# A nanobody against the MscS C-terminal domain

The target was a bacterial mechanosensitive ion channel MscS C-terminal domain-containing protein.

Target sequence: MSLLIPIGVSYDSDPDRVEKILVQEAQKAAGEIAGFLKEPPPFVRFIPGFGDSSLNFTLICQIAEYVDQYLVQHELRKRIFKRFKEEGIEIPFPIRTVYLKQAKEQI

Starting nanobody, numbered sequentially rather than by an antibody scheme: EVQLVESGGGLVQAGGSLRLSCAASGSISGALILGWYRQAPGKQRVVVASIFSDGGIEYSNSVKGRFTISRDNAKNTVYLQMNSLKPEDTAVYYCWLLFSTRRDYWGQGTQVTVSS

Modelled complex:
Amino acid sequence: MSLLIPIGVSYDSDPDRVEKILVQEAQKAAGEIAGFLKEPPPFVRFIPGFGDSSLNFTLICQIAEYVDQYLVQHELRKRIFKRFKEEGIEIPFPIRTVYLKQAKEQI
Amino acid sequence: EVQLVESGGGLVQAGGSLRLSCAASGSISGALILGWYRQAPGKQRVVVASIFSDGGIEYSNSVKGRFTISRDNAKNTVYLQMNSLKPEDTAVYYCWLLFSTRRDYWGQGTQVTVSS
Repeated sequence: MSLLIPIGVSYDSDPDRVEKILVQEAQKAAGEIAGFLKEPPPFVRFIPGFGDSSLNFTLICQIAEYVDQYLVQHELRKRIFKRFKEEGIEIPFPIRTVYLKQAKEQI
Repeated sequence: EVQLVESGGGLVQAGGSLRLSCAASGSISGALILGWYRQAPGKQRVVVASIFSDGGIEYSNSVKGRFTISRDNAKNTVYLQMNSLKPEDTAVYYCWLLFSTRRDYWGQGTQVTVSS
């Protein structure tokens, strides 16, 4: 069963570097998180691509059962967040959610 | 494997409409992501519209509100309805599919030219 995880990073990020880091973290986690399958191996696509305020990727993972999606996504997002902080990769705020200010627009 | 053939491109005046079709040689119902890319002269190929397996649809900012992606699984066909066309939409448009096996499939492309 395929699990698709959306990941966004700031526009000053290098897409090739981000892809490499995501694949590394996902491959490492596949041996450690229950229900996260090693085969077929996880991979990344630069889709949906250039967004309003972020570069948007999709991380594709294989999970054993439908219910495994909750643990796998939860644990994998924490690992990715930690690794992005270590690598200096910024996760931007969604600009559209700061609706109350004039010029906008953060989060 | 799967072959993709785009059609419906051509020359159109600004403000006009075109409907692109992408016929697949096999079933598209199992695709994780499917979509349309475009490549303008001298530029990189970029995604303009995507359908995800959960039914989610995403558009690039430049086409949002003007383009509509759709699919017909029974006909193994992906569509791109392009309205309110602008000269900056001039590009070769490619159909693309992704399956769980990391297999990317690309069409040969269809030219869209929007005259001012």

All structures and outcomes described here were computed, and none was measured experimentally.

## The CDRs against the target's strands

The first variant combined L32W/G55S/L98Y. In the binder, Leu32 of CDR1 lay against target Ser2 and Leu4, Gly55 of CDR2 had no steady partner, and Leu98 of CDR3 rested on target Phe43 and Arg45. The combination was predicted to improve binding and became the working design.

The pose shifted. Trp32 kept the leucine's partners and added target Phe43 and Ile60, Tyr98 met target Ile47, and Ser55 made no stable contact. Binder Ile33 gained target Leu4, and framework Tyr37 settled against target Pro48, hydrogen-bonding to its backbone, while binder Phe52 and Glu58 lost their original contacts. Broader hydrophobic coverage probably helped, though this variant alone could not apportion credit.

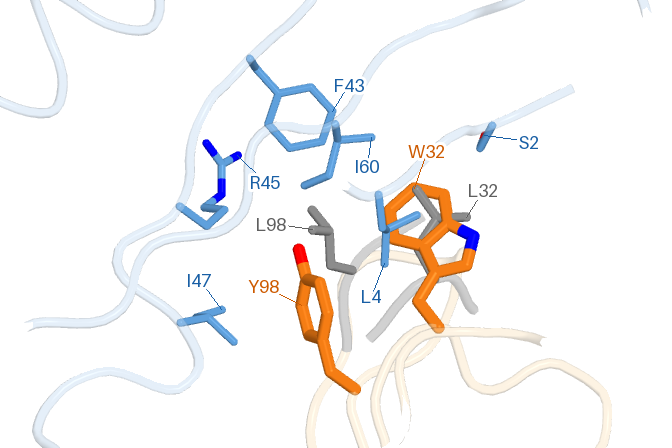
L32W and L98Y near target Leu4, Phe43, Ile47 and Ile60, with old side chains gray, new ones orange and target residues blue. In every panel, a dashed line is a polar contact in that particular model; some don't hold up in repeat predictions, and the text doesn't count them.

E58Y replaced a CDR2 glutamate that now lay against target Pro6. It was predicted to impair binding and was dropped. The binder shifted and the tyrosine only grazed target Ser54 and Asn56, apparently a poor exchange for Pro6.

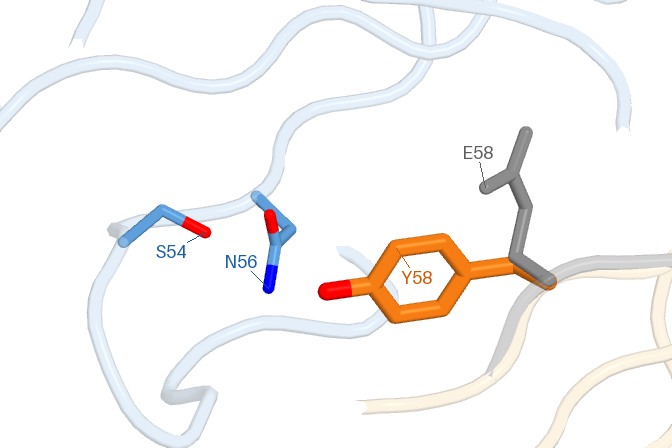
E58Y near target Ser54 and Asn56, with the old binder superimposed on the new pose.

W32L restored leucine where tryptophan spanned target Ser2, Leu4, Phe43 and Ile60. The reversion was predicted to impair binding severely. Leu32 kept just a glancing contact with Leu4, and a new contact between binder Phe52 and target Thr58 did not compensate. This isolated the value of Trp32, whose broad indole probably covered a hydrophobic patch too wide for leucine.

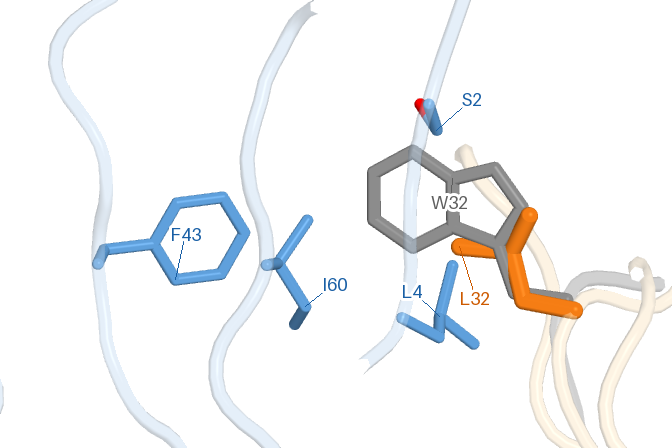
W32L with target Ser2, Leu4, Phe43 and Ile60.

I33S/F52Y/S53F changed three binder residues around target Leu4. Ile33 also touched target Thr58, Phe52 also covered target Pro6 and Pro48, and Ser53 merely brushed Leu4. Predicted binding was greatly impaired, and the binder could not be placed reliably, leaving no contacts to explain the loss.

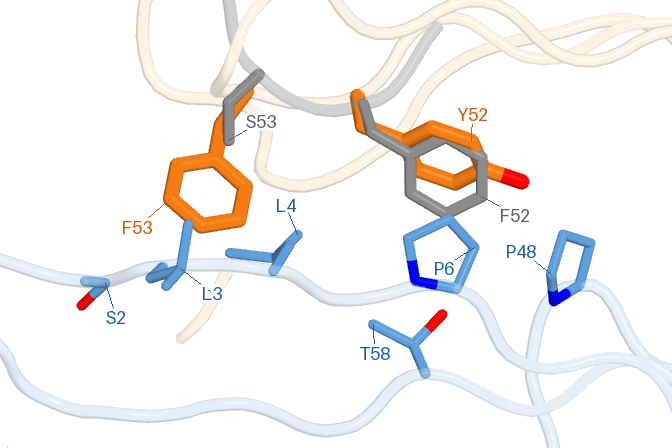
F52Y and S53F superimposed on the earlier pose, near target Leu4, Pro6, Pro48 and Thr58.

S53L altered only the serine at the edge of target Leu4. Predicted binding was essentially unchanged, so Ser53 stayed. The leucine reached target Leu4, Tyr99 and Leu100, showing that added hydrophobic contact need not bring a gain.

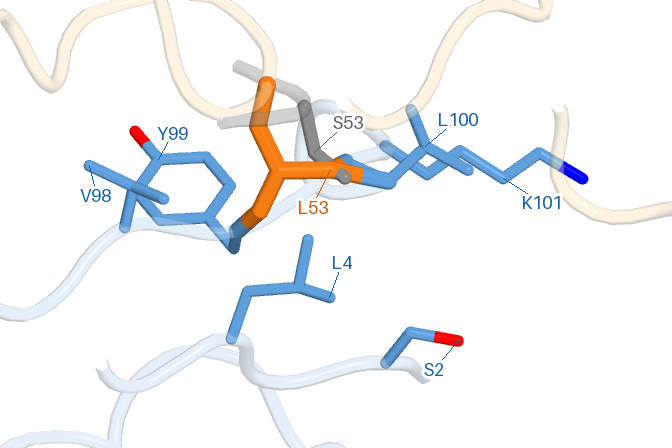
S53L with target Leu4, Tyr99 and Leu100.

## CDR3 opposite target Arg45

R102E reversed the charge of a CDR3 arginine that leaned on target Phe43, close to the likewise positive target Arg45. This substitution was predicted to improve binding and joined the working design. Glu102 gave up Phe43 but formed a salt bridge with Arg45, so the likely gain came from turning repulsion into attraction.

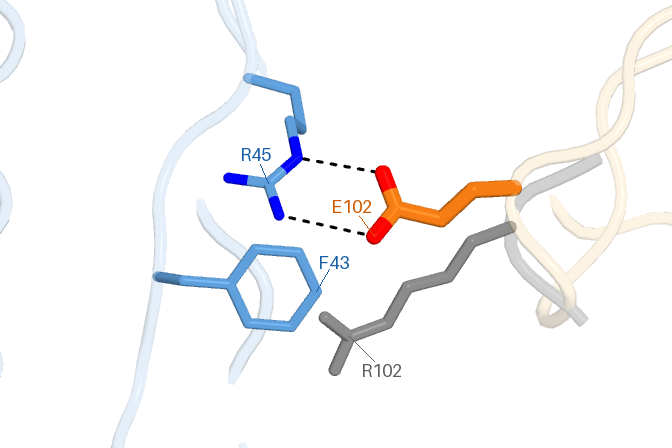
R102E with target Phe43 and Arg45.

## Around target Leu4 and Pro6

On this new background, E58Y again removed the glutamate beside target Pro6. Predicted binding was impaired. In a shifted pose, the ring skimmed target Gly51, Ser54, Asn56 and Phe93, seemingly without finding a surface to settle on.

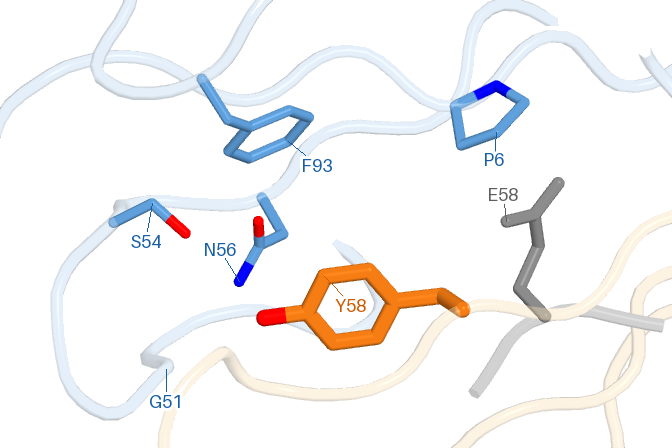
E58Y with target Pro6, Gly51, Ser54, Asn56 and Phe93.

W32F/S50W/F52T redistributed the binder's aromatic rings. Trp32 had covered its patch from target Ser2 to Ile60, Ser50 had lightly touched target Pro48, and Phe52 had lain across target Leu4, Pro6 and Pro48. Together the substitutions were predicted to impair binding sharply. Trp50 engaged target Pro48 and Asn56, but Phe32 held only Leu4 and Ile60, and Thr52 only Leu4. The two reduced footprints probably outweighed the new one.

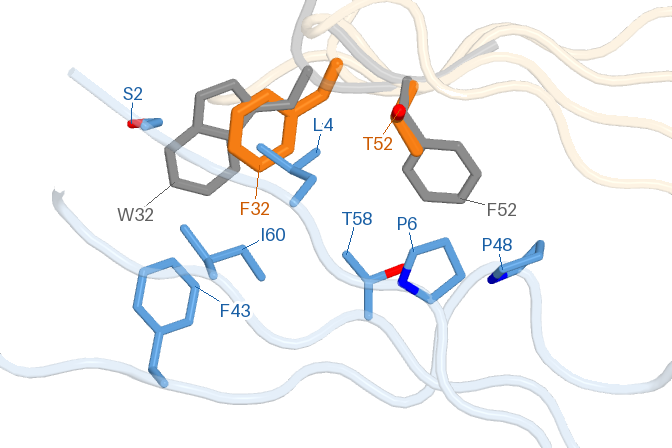
W32F and F52T with target Leu4, Pro6, Phe43, Pro48 and Ile60.

Next came I33L/D54N/Y98S. Binder Ile33 had contacted target Leu4, Asp54 had brushed target Ser2, Leu3, Leu4 and Gln69, and Tyr98 had rested on target Ile47. A large impairment of binding was predicted. Leu33 moved to Ile47, Asn54 stayed loosely near Leu3 and Leu4, and Ser98 hydrogen-bonded to target Arg45. Binder Glu102 lost its salt bridge and Trp32 lost Ser2, suggesting that the damage spread beyond the substituted sites.

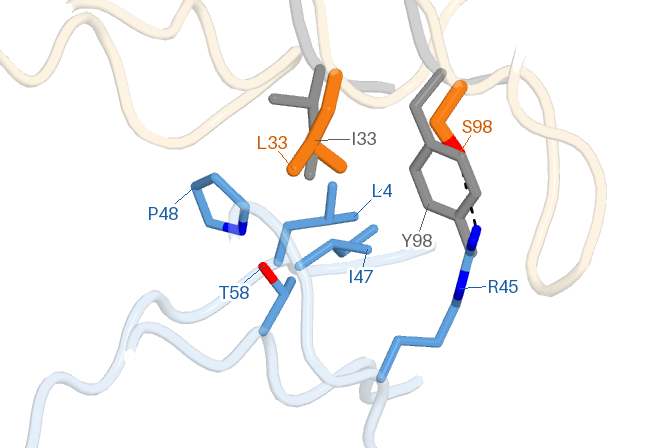
I33L and Y98S with target Leu4, Arg45 and Ile47.

W32M put a flexible chain in place of the indole on target Ser2, Leu4, Phe43 and Ile60. It was predicted to impair binding heavily. Methionine retained only Leu4 and Ile60, while a shift in pose brought binder Ser60 against target Asp52. As with leucine, hydrophobicity without the indole's breadth seemed insufficient.

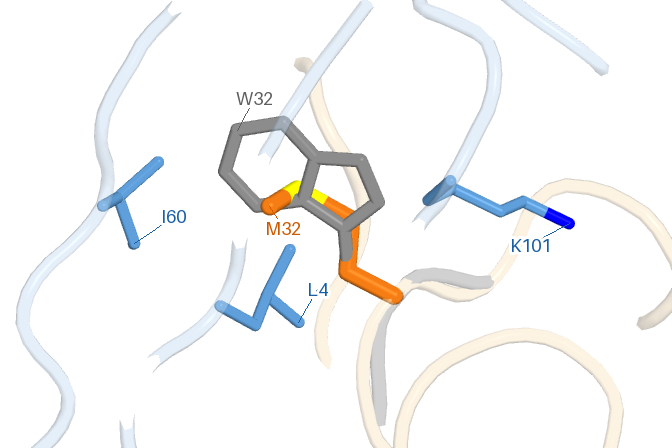
W32M near target Leu4, Ile60 and Lys101, with the old binder superimposed on the new pose.

## CDR3 over target Ile47

Y98E introduced an acid where the binder's tyrosine lay on target Ile47. Modelled binding was severely impaired, and no dependable pose emerged. Although target Arg45 was nearby, a carboxylate was presumably a poor partner for isoleucine.

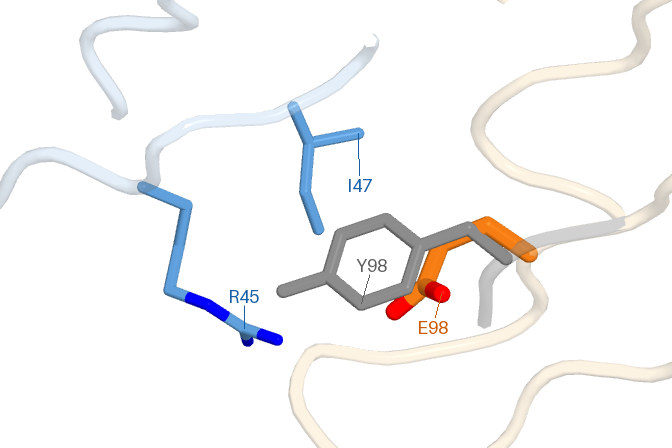
Y98E with target Arg45 and Ile47.

Y98V exchanged the same ring on target Ile47 for a small, branched hydrophobe. This too was predicted to impair binding greatly. The binder's placement was uncertain, but valine may have lacked the necessary reach.

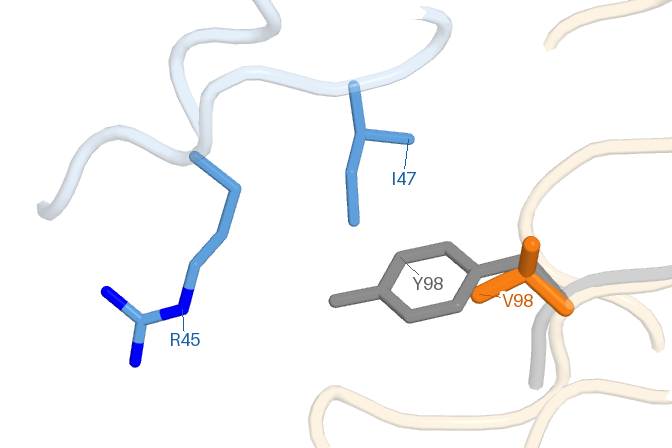
Y98V superimposed on the earlier pose, beside target Arg45 and Ile47.

Y98K offered target Ile47 a long, positive side chain instead of the ring. The prediction was again a large impairment of binding, with no trustworthy pose. Since both charges and a small hydrophobe had failed, the simplest inference was that tyrosine's broad ring mattered.

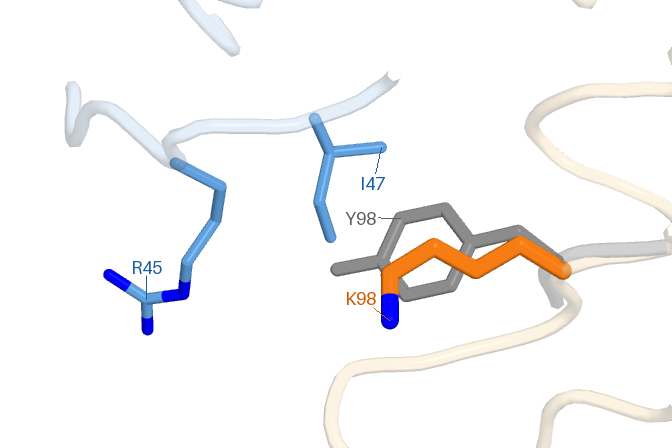
Y98K superimposed on the earlier pose, beside target Arg45 and Ile47.

## CDR2 along the target's first strand and nearby helix

D54L replaced the CDR2 aspartate that sat loosely by target Ser2, Leu3, Leu4 and Gln69. It was predicted to improve binding and was carried into the working design. Leu54 nestled against target Met1 and Leu3 on the strand and Tyr66 on the helix. That largely nonpolar corner probably suited leucine better than a carboxylate, which is costly to strip of water.

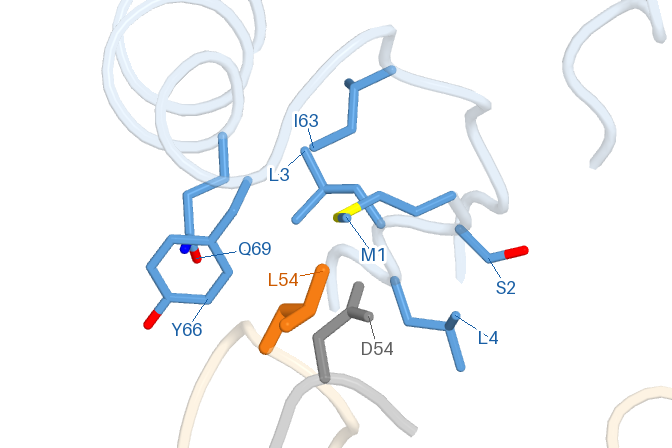
D54L with target Met1, Leu3, Tyr66 and Gln69.

I33L/F52W/Y59D changed binder Ile33, on target Leu4; Phe52, across target Leu4, Pro6 and Pro48; and Tyr59, which had no lasting target contact. The set was predicted to impair binding strongly. Trp52 kept those partners and added a hydrogen bond to target Thr58, while Leu33 again moved to target Ile47.

As the pose shifted, binder Ile57 gained target Tyr66 and Glu102 gained target Phe43. However, Leu54 lost Tyr66, Glu58 lost Pro6, and Ser55 lost the hydrogen bond it had by then formed to the Leu4 backbone. Displacement of CDR2 was a plausible cause, though no single substitution could be blamed.

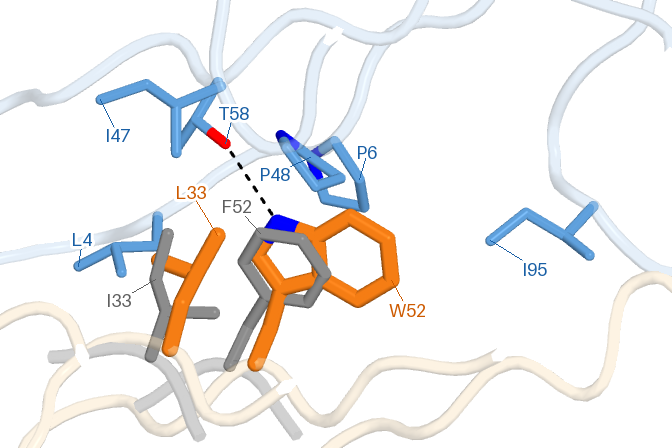
F52W and I33L with target Leu4, Pro6, Ile47, Pro48 and Thr58.

With Leu54 in place, E58Y once more replaced the glutamate against target Pro6. The substitution was predicted to impair binding here as well. Tyr58 made only faint contact with target Ser54 and Asn56, and the pose held, pointing to the lost Pro6 contact as a likely common cause.

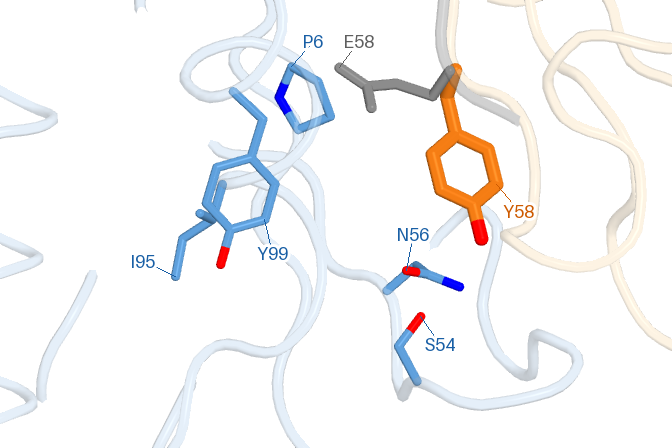
E58Y with target Pro6, Ser54 and Asn56.

S55W/E58M/Y98L replaced the serine bonded to target Leu4's backbone, the glutamate on target Pro6 and the tyrosine on target Ile47. Predicted binding was impaired by a wide margin. Trp55 reached target Ile5, Pro6, Gln73 and Arg77, hydrogen-bonding to Gln73. Met58 only skimmed target Pro6, Pro48 and Asn56, and Leu98 kept Ile47. Losing the backbone bond, the firmer Pro6 contact or the tyrosine ring may have outweighed the new contacts.

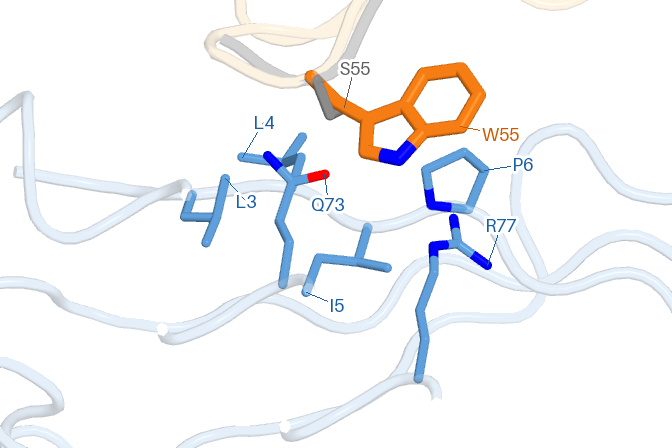
S55W with target Leu4, Ile5, Pro6, Gln73 and Arg77.

## The whole interface

The best design carried L32W/D54L/G55S/L98Y/R102E, which together were predicted to improve binding greatly over the start.

Final sequence: EVQLVESGGGLVQAGGSLRLSCAASGSISGAWILGWYRQAPGKQRVVVASIFSLSGIEYSNSVKGRFTISRDNAKNTVYLQMNSLKPEDTAVYYCWLYFSTERDYWGQGTQVTVSS

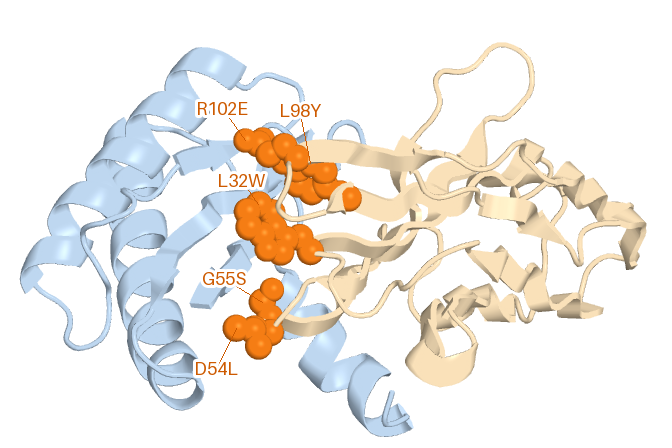
The final complex, with the target pale blue, the binder pale orange and side chains that differ from the start as orange spheres.

The predictions favored broad aromatic side chains over the target's hydrophobic surface. The evidence was strongest for binder Trp32, across target Ser2, Leu4, Phe43 and Ile60, and Tyr98, on target Ile47. They also favored leucine at binder position 54, facing target Met1, Leu3 and Tyr66, an acid at 102 opposite target Arg45, and glutamate over tyrosine at 58 beside target Pro6.

Binder Ile33, Phe52 and Ser55 gathered around target Leu4 and seemed worth keeping, though they were changed only in combinations. Untested contacts completed the site: binder Trp96 met target Ile47, while framework Tyr37, Gln44, Val46, Val47, Ser60 and Ser62 held the target loop from Pro48 to Asp52 through packing and hydrogen bonds.

The predictions argued against smaller side chains at binder position 32, small or charged ones at 98, a positive charge at 102, and added bulk in CDR2 that gained new contacts at the expense of established ones.